Biochemist: The target is a bacterial PTS EIIA type-2 domain-containing protein, possibly just one domain of it.

Its sequence is: MKIIDYLKEERIVLSLKSHTKIEAIKELATLLKDAEEITNFDVFLQDVYERENLGSTGIGNGVAIPHARSEAVKDFVIAFGRSVEGVDFNSLDGQPVKLIFLMGTHREKKLNSYLEILAHLTRLLKQQFFREALLKAPTPSAIIEEFKKIEG

The starting 71-residue minibinder is: NEHIDKADRLLKQFAAAATTPQDKQRARELKAFLKKIKSTPMSDEEREALLEFVMFILIVLIILVAYRASQ

In silico complex, binder last:
């Protein structure tokens, strides 16, 4: 599975206005509100909040991956947000988060498929050159190009 | 339970790869948490959500340890 097959320019925001984790998750989720894959926006958003309350999805190095396996999602959705100021996610390394990937998968999606998506994205984002490219990208299309380059 | 079995395998994999004091402590904490998930009465939905959280953290930690080893 490639992230580039699902990431769309309209689902990218390069300057999140939100200053808190809860607001940032909502601002990102709103990019997906009219997505065909989202059958109930309020249920999806609540499922993401509930998942994040179990424990932070801030994986370190300024990255978070808030997400849910939700009956309100028809397959897979992803949105990307960048925060200039950083948002506190209670990350593994204690650093504020500037790169946020909001994901949704169908509740009945096989666990192995979900874990493979998570592992793939984590491997890309552990690479410093890729994170720096995403931080410097001037447009949503530039974000798409960076994913095209690294996923081949 | 397939989810419990996968969480146990990931924990063993992480524990075997953990070399720093911080990662060894994380392995002990996750082992205790997983044991608590197995032994505490709760709904199937709650247990699955907690197992998903444990597996999420373990996958991230395994990747982090592998990345540090390649530096």

What is the site like?

Structural biologist: The structures and binding outcomes here are all computer predictions, with nothing measured. The site combines target helix residues, including Leu54, Leu111, Leu115, Leu118 and Ala119, with strand residues His67 and Arg69 and loop residues such as Ile59 and Leu92. The binder meets it mainly through helix 3, assisted by helix 1.

Biochemist: Binder Arg26, in helix 2, just grazes target Leu92. Before I put p.Arg26Phe on the order sheet, does it hurt binding?

Structural biologist: Yes, predicted binding suffers badly, and no reliable bound arrangement emerges. So light a contact hardly explains that, though an aromatic ring may be unsuited to the edge of the site.

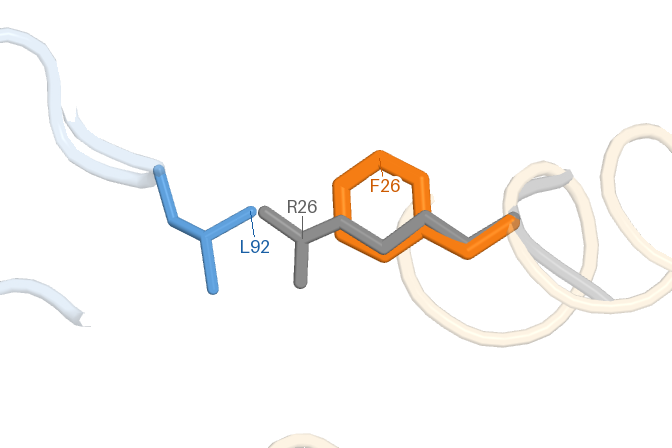
The p.Arg26Phe mutant is overlaid on the parent pose near target Leu92, with the old side chain gray, the new one orange and target residues blue. These views use one predicted model apiece and draw its polar contacts as dashes; the discussion ignores those that don't recur across predictions.

Biochemist: Binder Ile63, in helix 3, rests against target Ala119, Thr122 and Arg123. Is p.Ile63Leu worse at binding than the parent sequence?

Structural biologist: Yes, it is predicted to be far worse, and its placement becomes uncertain. Leucine is the same size but branches farther from the backbone, so shape probably matters here.

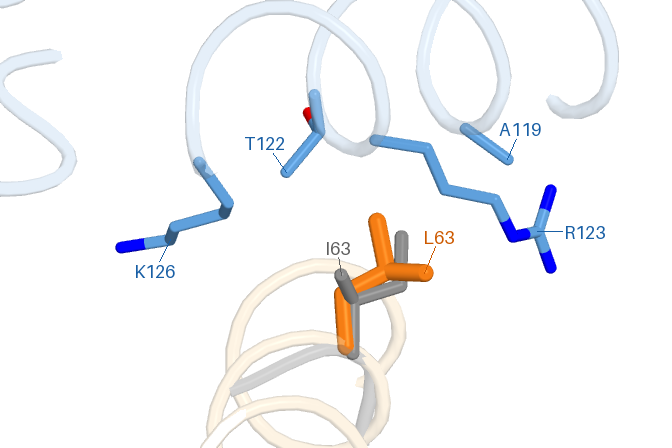
The p.Ile63Leu mutant is overlaid on the parent pose beside target Ala119, Thr122 and Arg123.

Biochemist: Binder Phe56, also in helix 3, nestles among target Thr57, Ile59, His67 and Leu118. Would p.Phe56Pro help or hurt?

Structural biologist: Hurt, severely, in the prediction. No convincing complex forms. Proline removes the ring and a backbone hydrogen bond donor, so both the packing and the helix may suffer.

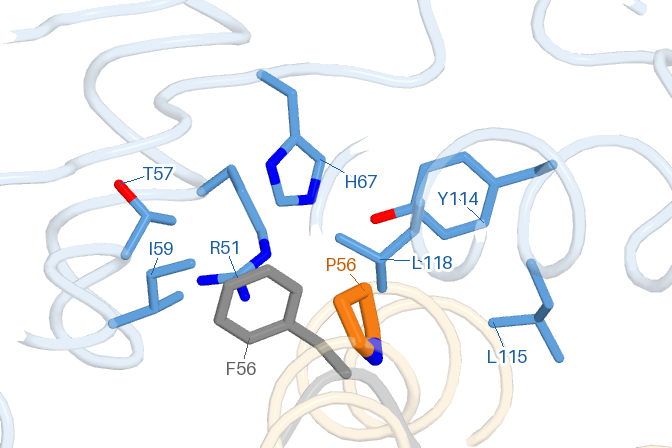
The p.Phe56Pro mutant is superimposed on the parent pose among target Thr57, Ile59, His67 and Leu118.

Biochemist: A turn earlier, binder Phe53 lies against target Leu54 and Gly55. Would the binder bind better or worse after p.Phe53Asp?

Structural biologist: Much worse, apparently: the prediction cannot place it with confidence. A likely reason is the cost of stripping water from a carboxylate beside a nonpolar patch.

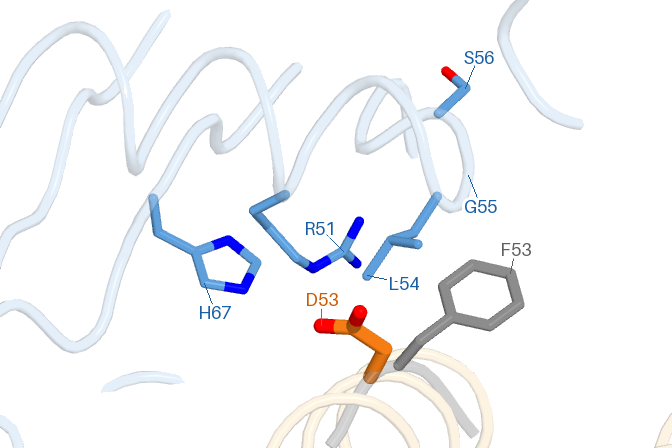
The p.Phe53Asp replacement is shown with target Arg51, Leu54 and Gly55.

Biochemist: The binder's own Ile59, in helix 3, contacts target Leu115 and Ala119. Can you tell me whether binding gets worse or better with p.Ile59Phe?

Structural biologist: Worse, most likely, and by a wide computed margin, with no dependable docking. The ring may be too bulky for the space against the target helix.

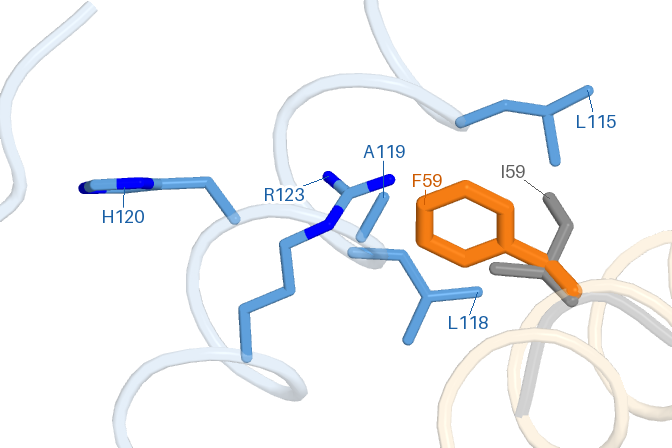
The p.Ile59Phe mutant is overlaid on the parent pose near target Leu115, Leu118 and Ala119.

Biochemist: Back to binder Ile63, against target Ala119, Thr122 and Arg123. Does p.Ile63Met leave binding unchanged?

Structural biologist: No, predicted binding drops steeply, and the binding mode is unclear. Methionine is hydrophobic, like leucine, which suggests that greasiness alone cannot substitute for isoleucine's compact shape.

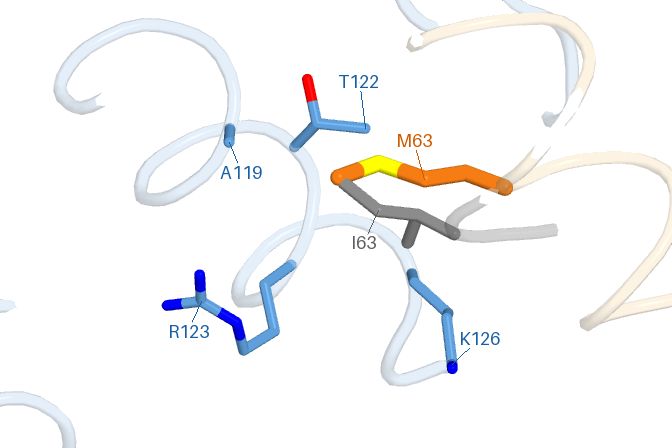
The p.Ile63Met replacement is shown with target Ala119, Thr122 and Arg123.

Biochemist: Binder Glu52, in helix 3, only brushes target Arg51. Before I order p.Glu52Leu, does it hurt binding?

Structural biologist: Yes, binding is expected to suffer greatly, and no trustworthy complex appears. With target Arg51 and Arg69 nearby, glutamate probably supplies a charge attraction that leucine cannot.

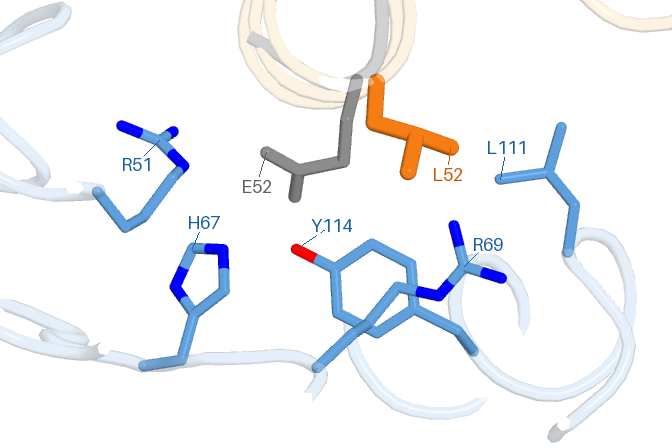
The p.Glu52Leu mutant is superimposed on the parent pose near target Arg51, His67 and Arg69.

Biochemist: Take binder Phe56 again, with its ring against target Thr57, Ile59, His67 and Leu118. Is p.Phe56Val worse than the parent sequence?

Structural biologist: Yes, far worse as modelled, with no well-defined position on the target. Valine stays nonpolar but is presumably too short to span those residues.

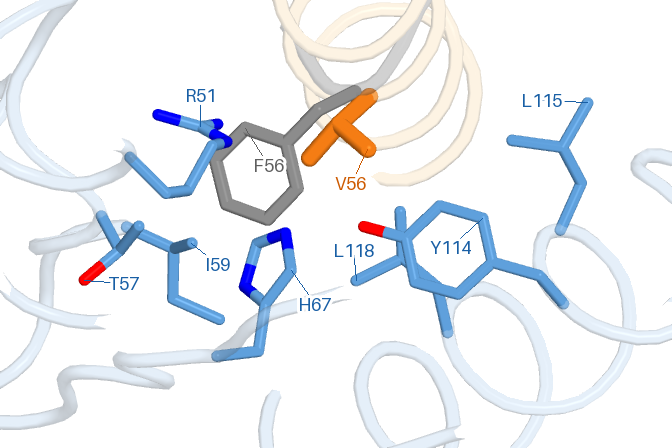
The p.Phe56Val mutant is overlaid on the parent pose among target Thr57, Ile59, His67 and Leu118.

Biochemist: In helix 1, binder His3 leans on target Leu111. Would p.His3Phe help or hurt the interaction?

Structural biologist: Help, and the predicted gain is large. Phe3 meets the same leucine, so the likely benefit is a fully nonpolar ring against a nonpolar partner, in place of a polar imidazole. This mutant becomes the parent sequence.

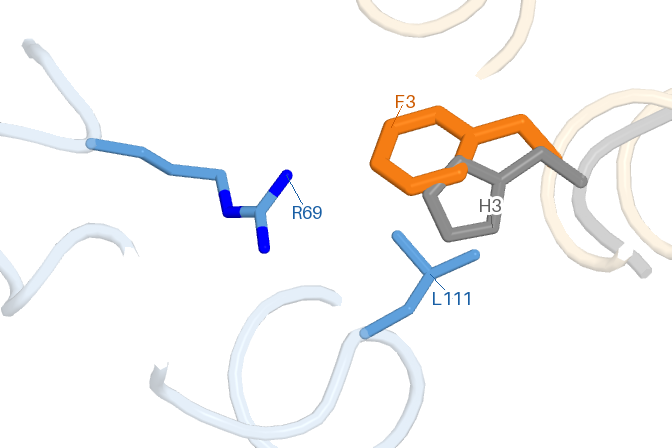
The p.His3Phe replacement is shown with target Arg69 and Leu111.

Biochemist: Binder Ala49, in helix 3, scarcely reaches target Leu54. Would binding be better or worse after p.Ala49Val?

Structural biologist: Much worse, according to the prediction. Val49 does settle against Leu54, so the contacts don't explain the loss. Crowding or valine's weaker preference for helices might contribute.

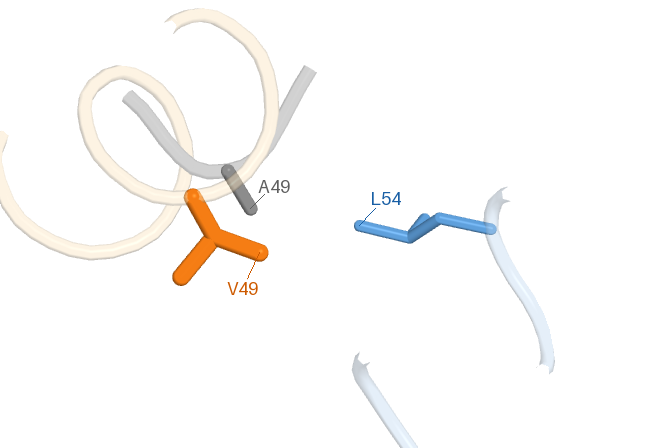
The p.Ala49Val replacement is shown beside target Leu54.

Biochemist: Binder Ile63 still sits on target Ala119, Thr122 and Arg123. Does binding get worse or better with p.Ile63Thr?

Structural biologist: Worse, most likely, going by the computation. Thr63 keeps Thr122 and Arg123 but loses Ala119, and binder Ile59 comes away from target Leu115. Threonine branches like isoleucine, but is probably too small and polar to fill the same space.

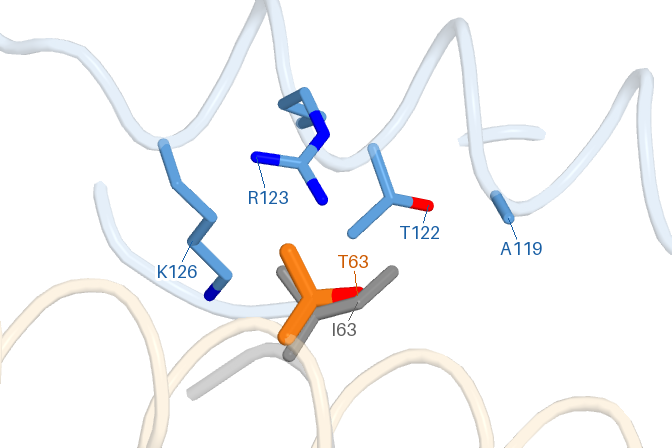
The p.Ile63Thr replacement is shown with target Ala119, Thr122 and Arg123.

Biochemist: Binder Phe56 still spans target Thr57, Ile59, His67 and Leu118. Does p.Phe56Thr leave binding unchanged?

Structural biologist: No, modelled binding falls sharply. Thr56 hydrogen bonds to target Tyr114 but retains only Leu118 of its former partners. Binder Ile63 picks up target Lys126, while binder Glu2 and Lys6 lose target Leu111. The hydrogen bond seems poor compensation for the ring's broad packing.

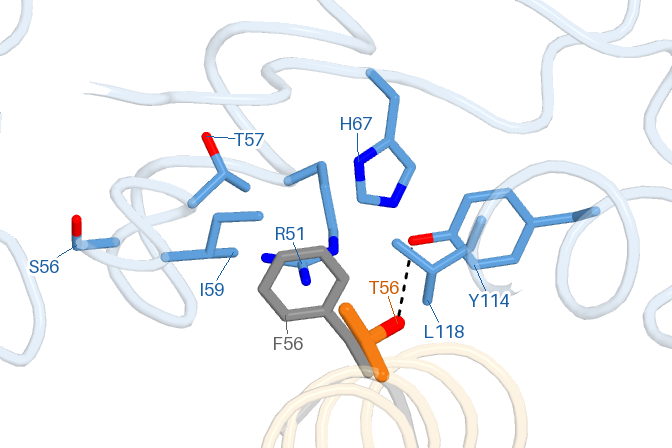
The p.Phe56Thr replacement is shown among target Thr57, Ile59, His67, Tyr114 and Leu118.

Biochemist: Binder Tyr67, late in helix 3, lies along target Lys126. Before p.Tyr67Phe goes on the order sheet, does it hurt binding?

Structural biologist: No, it is predicted to be essentially neutral. Phe67 keeps the Lys126 contact, suggesting that the hydroxyl adds little. The parent sequence retains tyrosine.

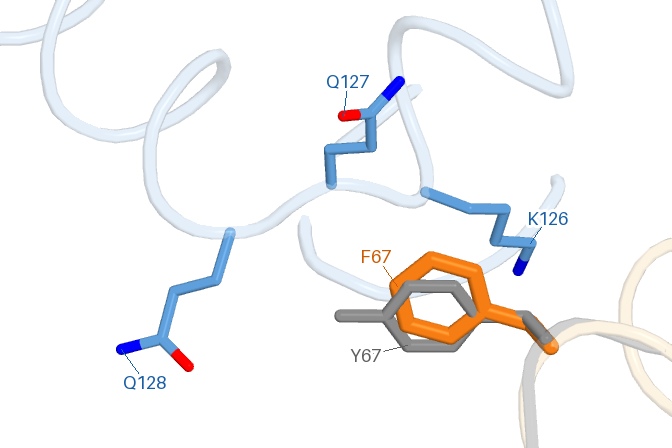
The p.Tyr67Phe replacement is shown with target Lys126, Gln127 and Gln128.

Biochemist: Binder Ile57, in helix 3, makes only glancing contact with target Ser56. Is p.Ile57Leu worse at binding than the parent sequence?

Structural biologist: No, the two are about equivalent in the prediction. Leu57 rests against target Leu92, apparently for no net benefit, so Ile57 stays.

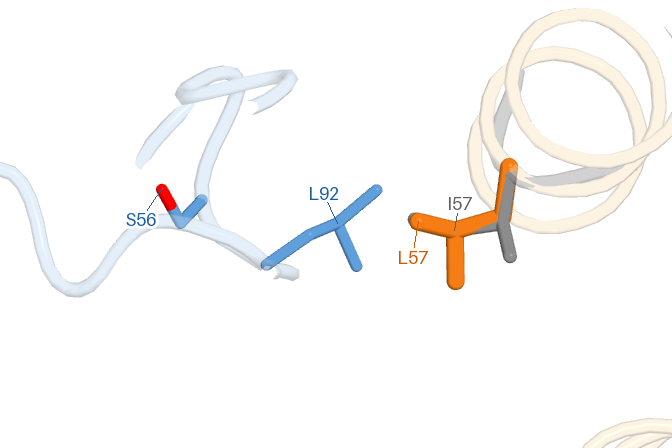
The p.Ile57Leu replacement is shown with target Ser56 and Leu92.

Biochemist: Return to binder Ala49 and its faint contact with target Leu54. Would p.Ala49Tyr help or hurt?

Structural biologist: Hurt, with a large computed loss. Tyr49 presses on Leu54 and hydrogen bonds to the backbone of target Glu50 and Arg51, but binder Lys6 loses target Leu115. Taken with valine, this suggests that extra bulk here disturbs how the binder sits, even while adding local contacts.

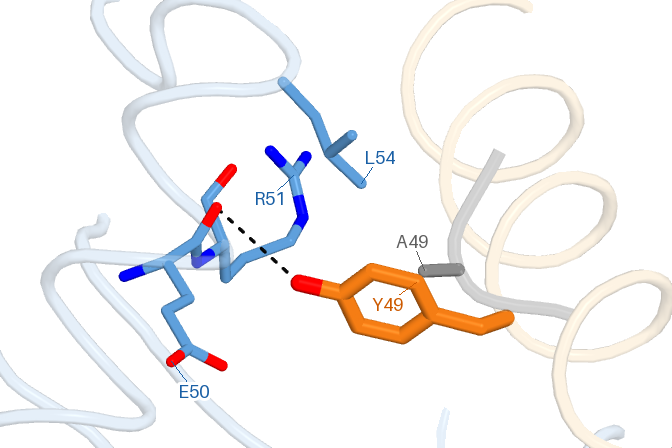
The p.Ala49Tyr replacement is shown with target Glu50, Arg51 and Leu54.

Biochemist: In the current parent sequence, binder Phe53 covers target Arg51, Leu54 and Gly55. Would it bind better or worse after p.Phe53Ala?

Structural biologist: Better, the prediction says. Ala53 only skims Arg51 and Leu54, so added contact is not the reason. Perhaps a small, helix-favoring residue lets helix 3 sit more comfortably, without the charge that aspartate brings. The parent sequence now carries p.His3Phe/p.Phe53Ala.

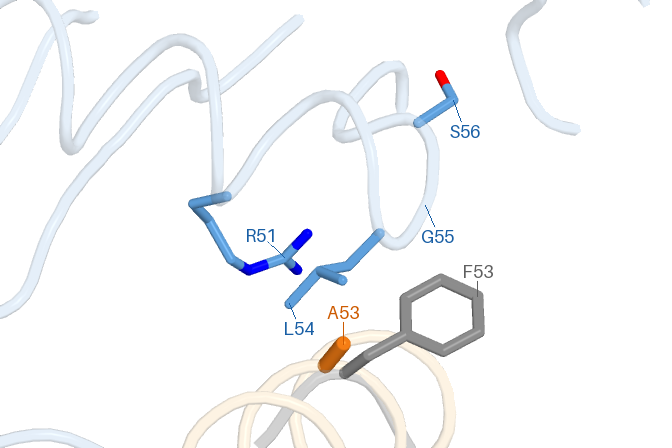
The p.Phe53Ala replacement is shown with target Arg51, Leu54 and Gly55.

Biochemist: Binder Phe3 rests on target Leu111. In this background, does binding get worse or better with the reversion p.Phe3His?

Structural biologist: Worse is the expectation. His3 still meets Leu111, but binder Glu2 no longer does. Binder Glu52 trades its salt bridge to target Arg51 and hydrogen bond to target His67 for packing and a salt bridge with target Arg69, and binder Ile63 gains target Lys126. Leu111 again seems to prefer the nonpolar ring, and Phe3 stays.

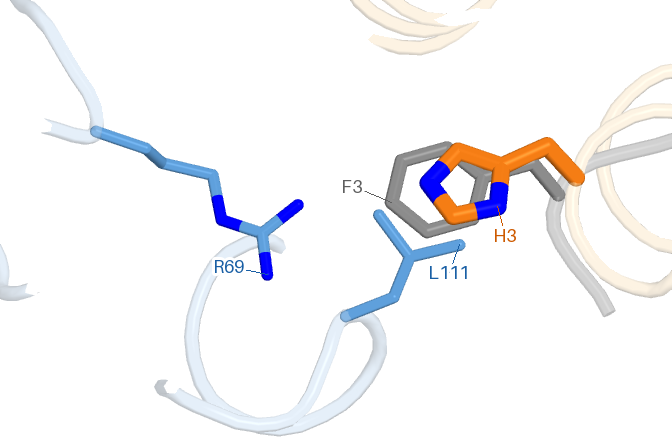
The p.Phe3His replacement is shown with target Arg69 and Leu111.

Biochemist: Binder Phe33, in helix 2, has no consistent contact with the target. Does p.Phe33Lys leave binding unchanged?

Structural biologist: No, predicted binding goes up, and the replacement is kept. Lys33 merely brushes target Leu54, too little to explain the gain. Lysine may simply suit a partly exposed position better than phenylalanine.

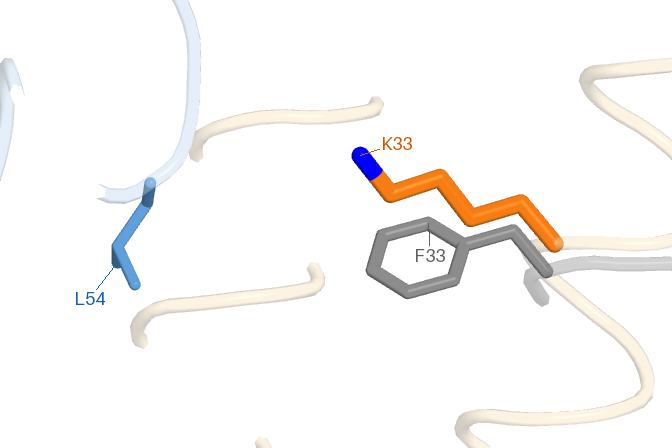
The p.Phe33Lys replacement is shown beside target Leu54.

Biochemist: Which mutant ranks highest overall?

Structural biologist: The one carrying p.His3Phe/p.Phe33Lys/p.Phe53Ala. It is predicted to bind far better than the starting design, with a confidently modelled interface.

Its sequence is: NEFIDKADRLLKQFAAAATTPQDKQRARELKAKLKKIKSTPMSDEEREALLEAVMFILIVLIILVAYRASQ

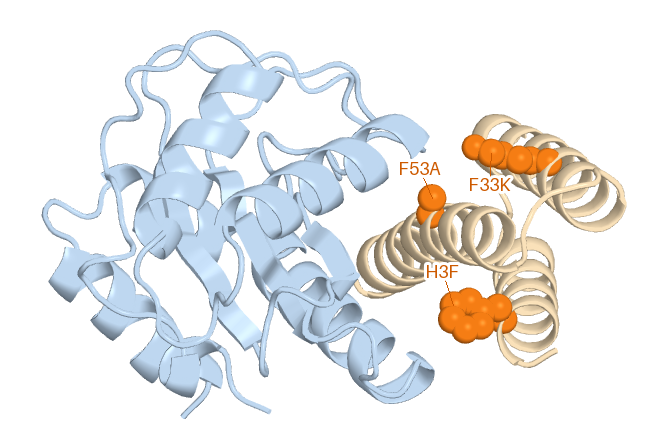
The whole final complex is shown with the target pale blue, the binder pale orange and the side chains that differ from the start as orange spheres.

Biochemist: So what does this target want from a binder?

Structural biologist: The predictions favor a closely fitted hydrophobic face on helix 3. That means the ring of Phe56 against target Thr57, Ile59, His67 and Leu118, with isoleucines at binder positions 59 and 63 along the target helix from Leu115 to Arg123. Binder Met55, Val60, Leu61 and Leu64 extend that face, though no mutant tests them.

Around it, they favor nonpolar Phe3 on target Leu111 and acidic Glu52, which forms a salt bridge with target Arg69 in the final complex. They also favor small alanines at binder positions 49 and 53, and Arg26 and Lys33 on helix 2. Position 67 accepts tyrosine or phenylalanine, and position 57 isoleucine or leucine.

They argue against shrinking binder Phe56, putting phenylalanine at 26 or 59, enlarging Ala49, placing aspartate at 53 or leucine at 52, and exchanging Ile63 even for close relatives. On this target, a side chain's fit seems to matter more to predicted binding than how much it touches.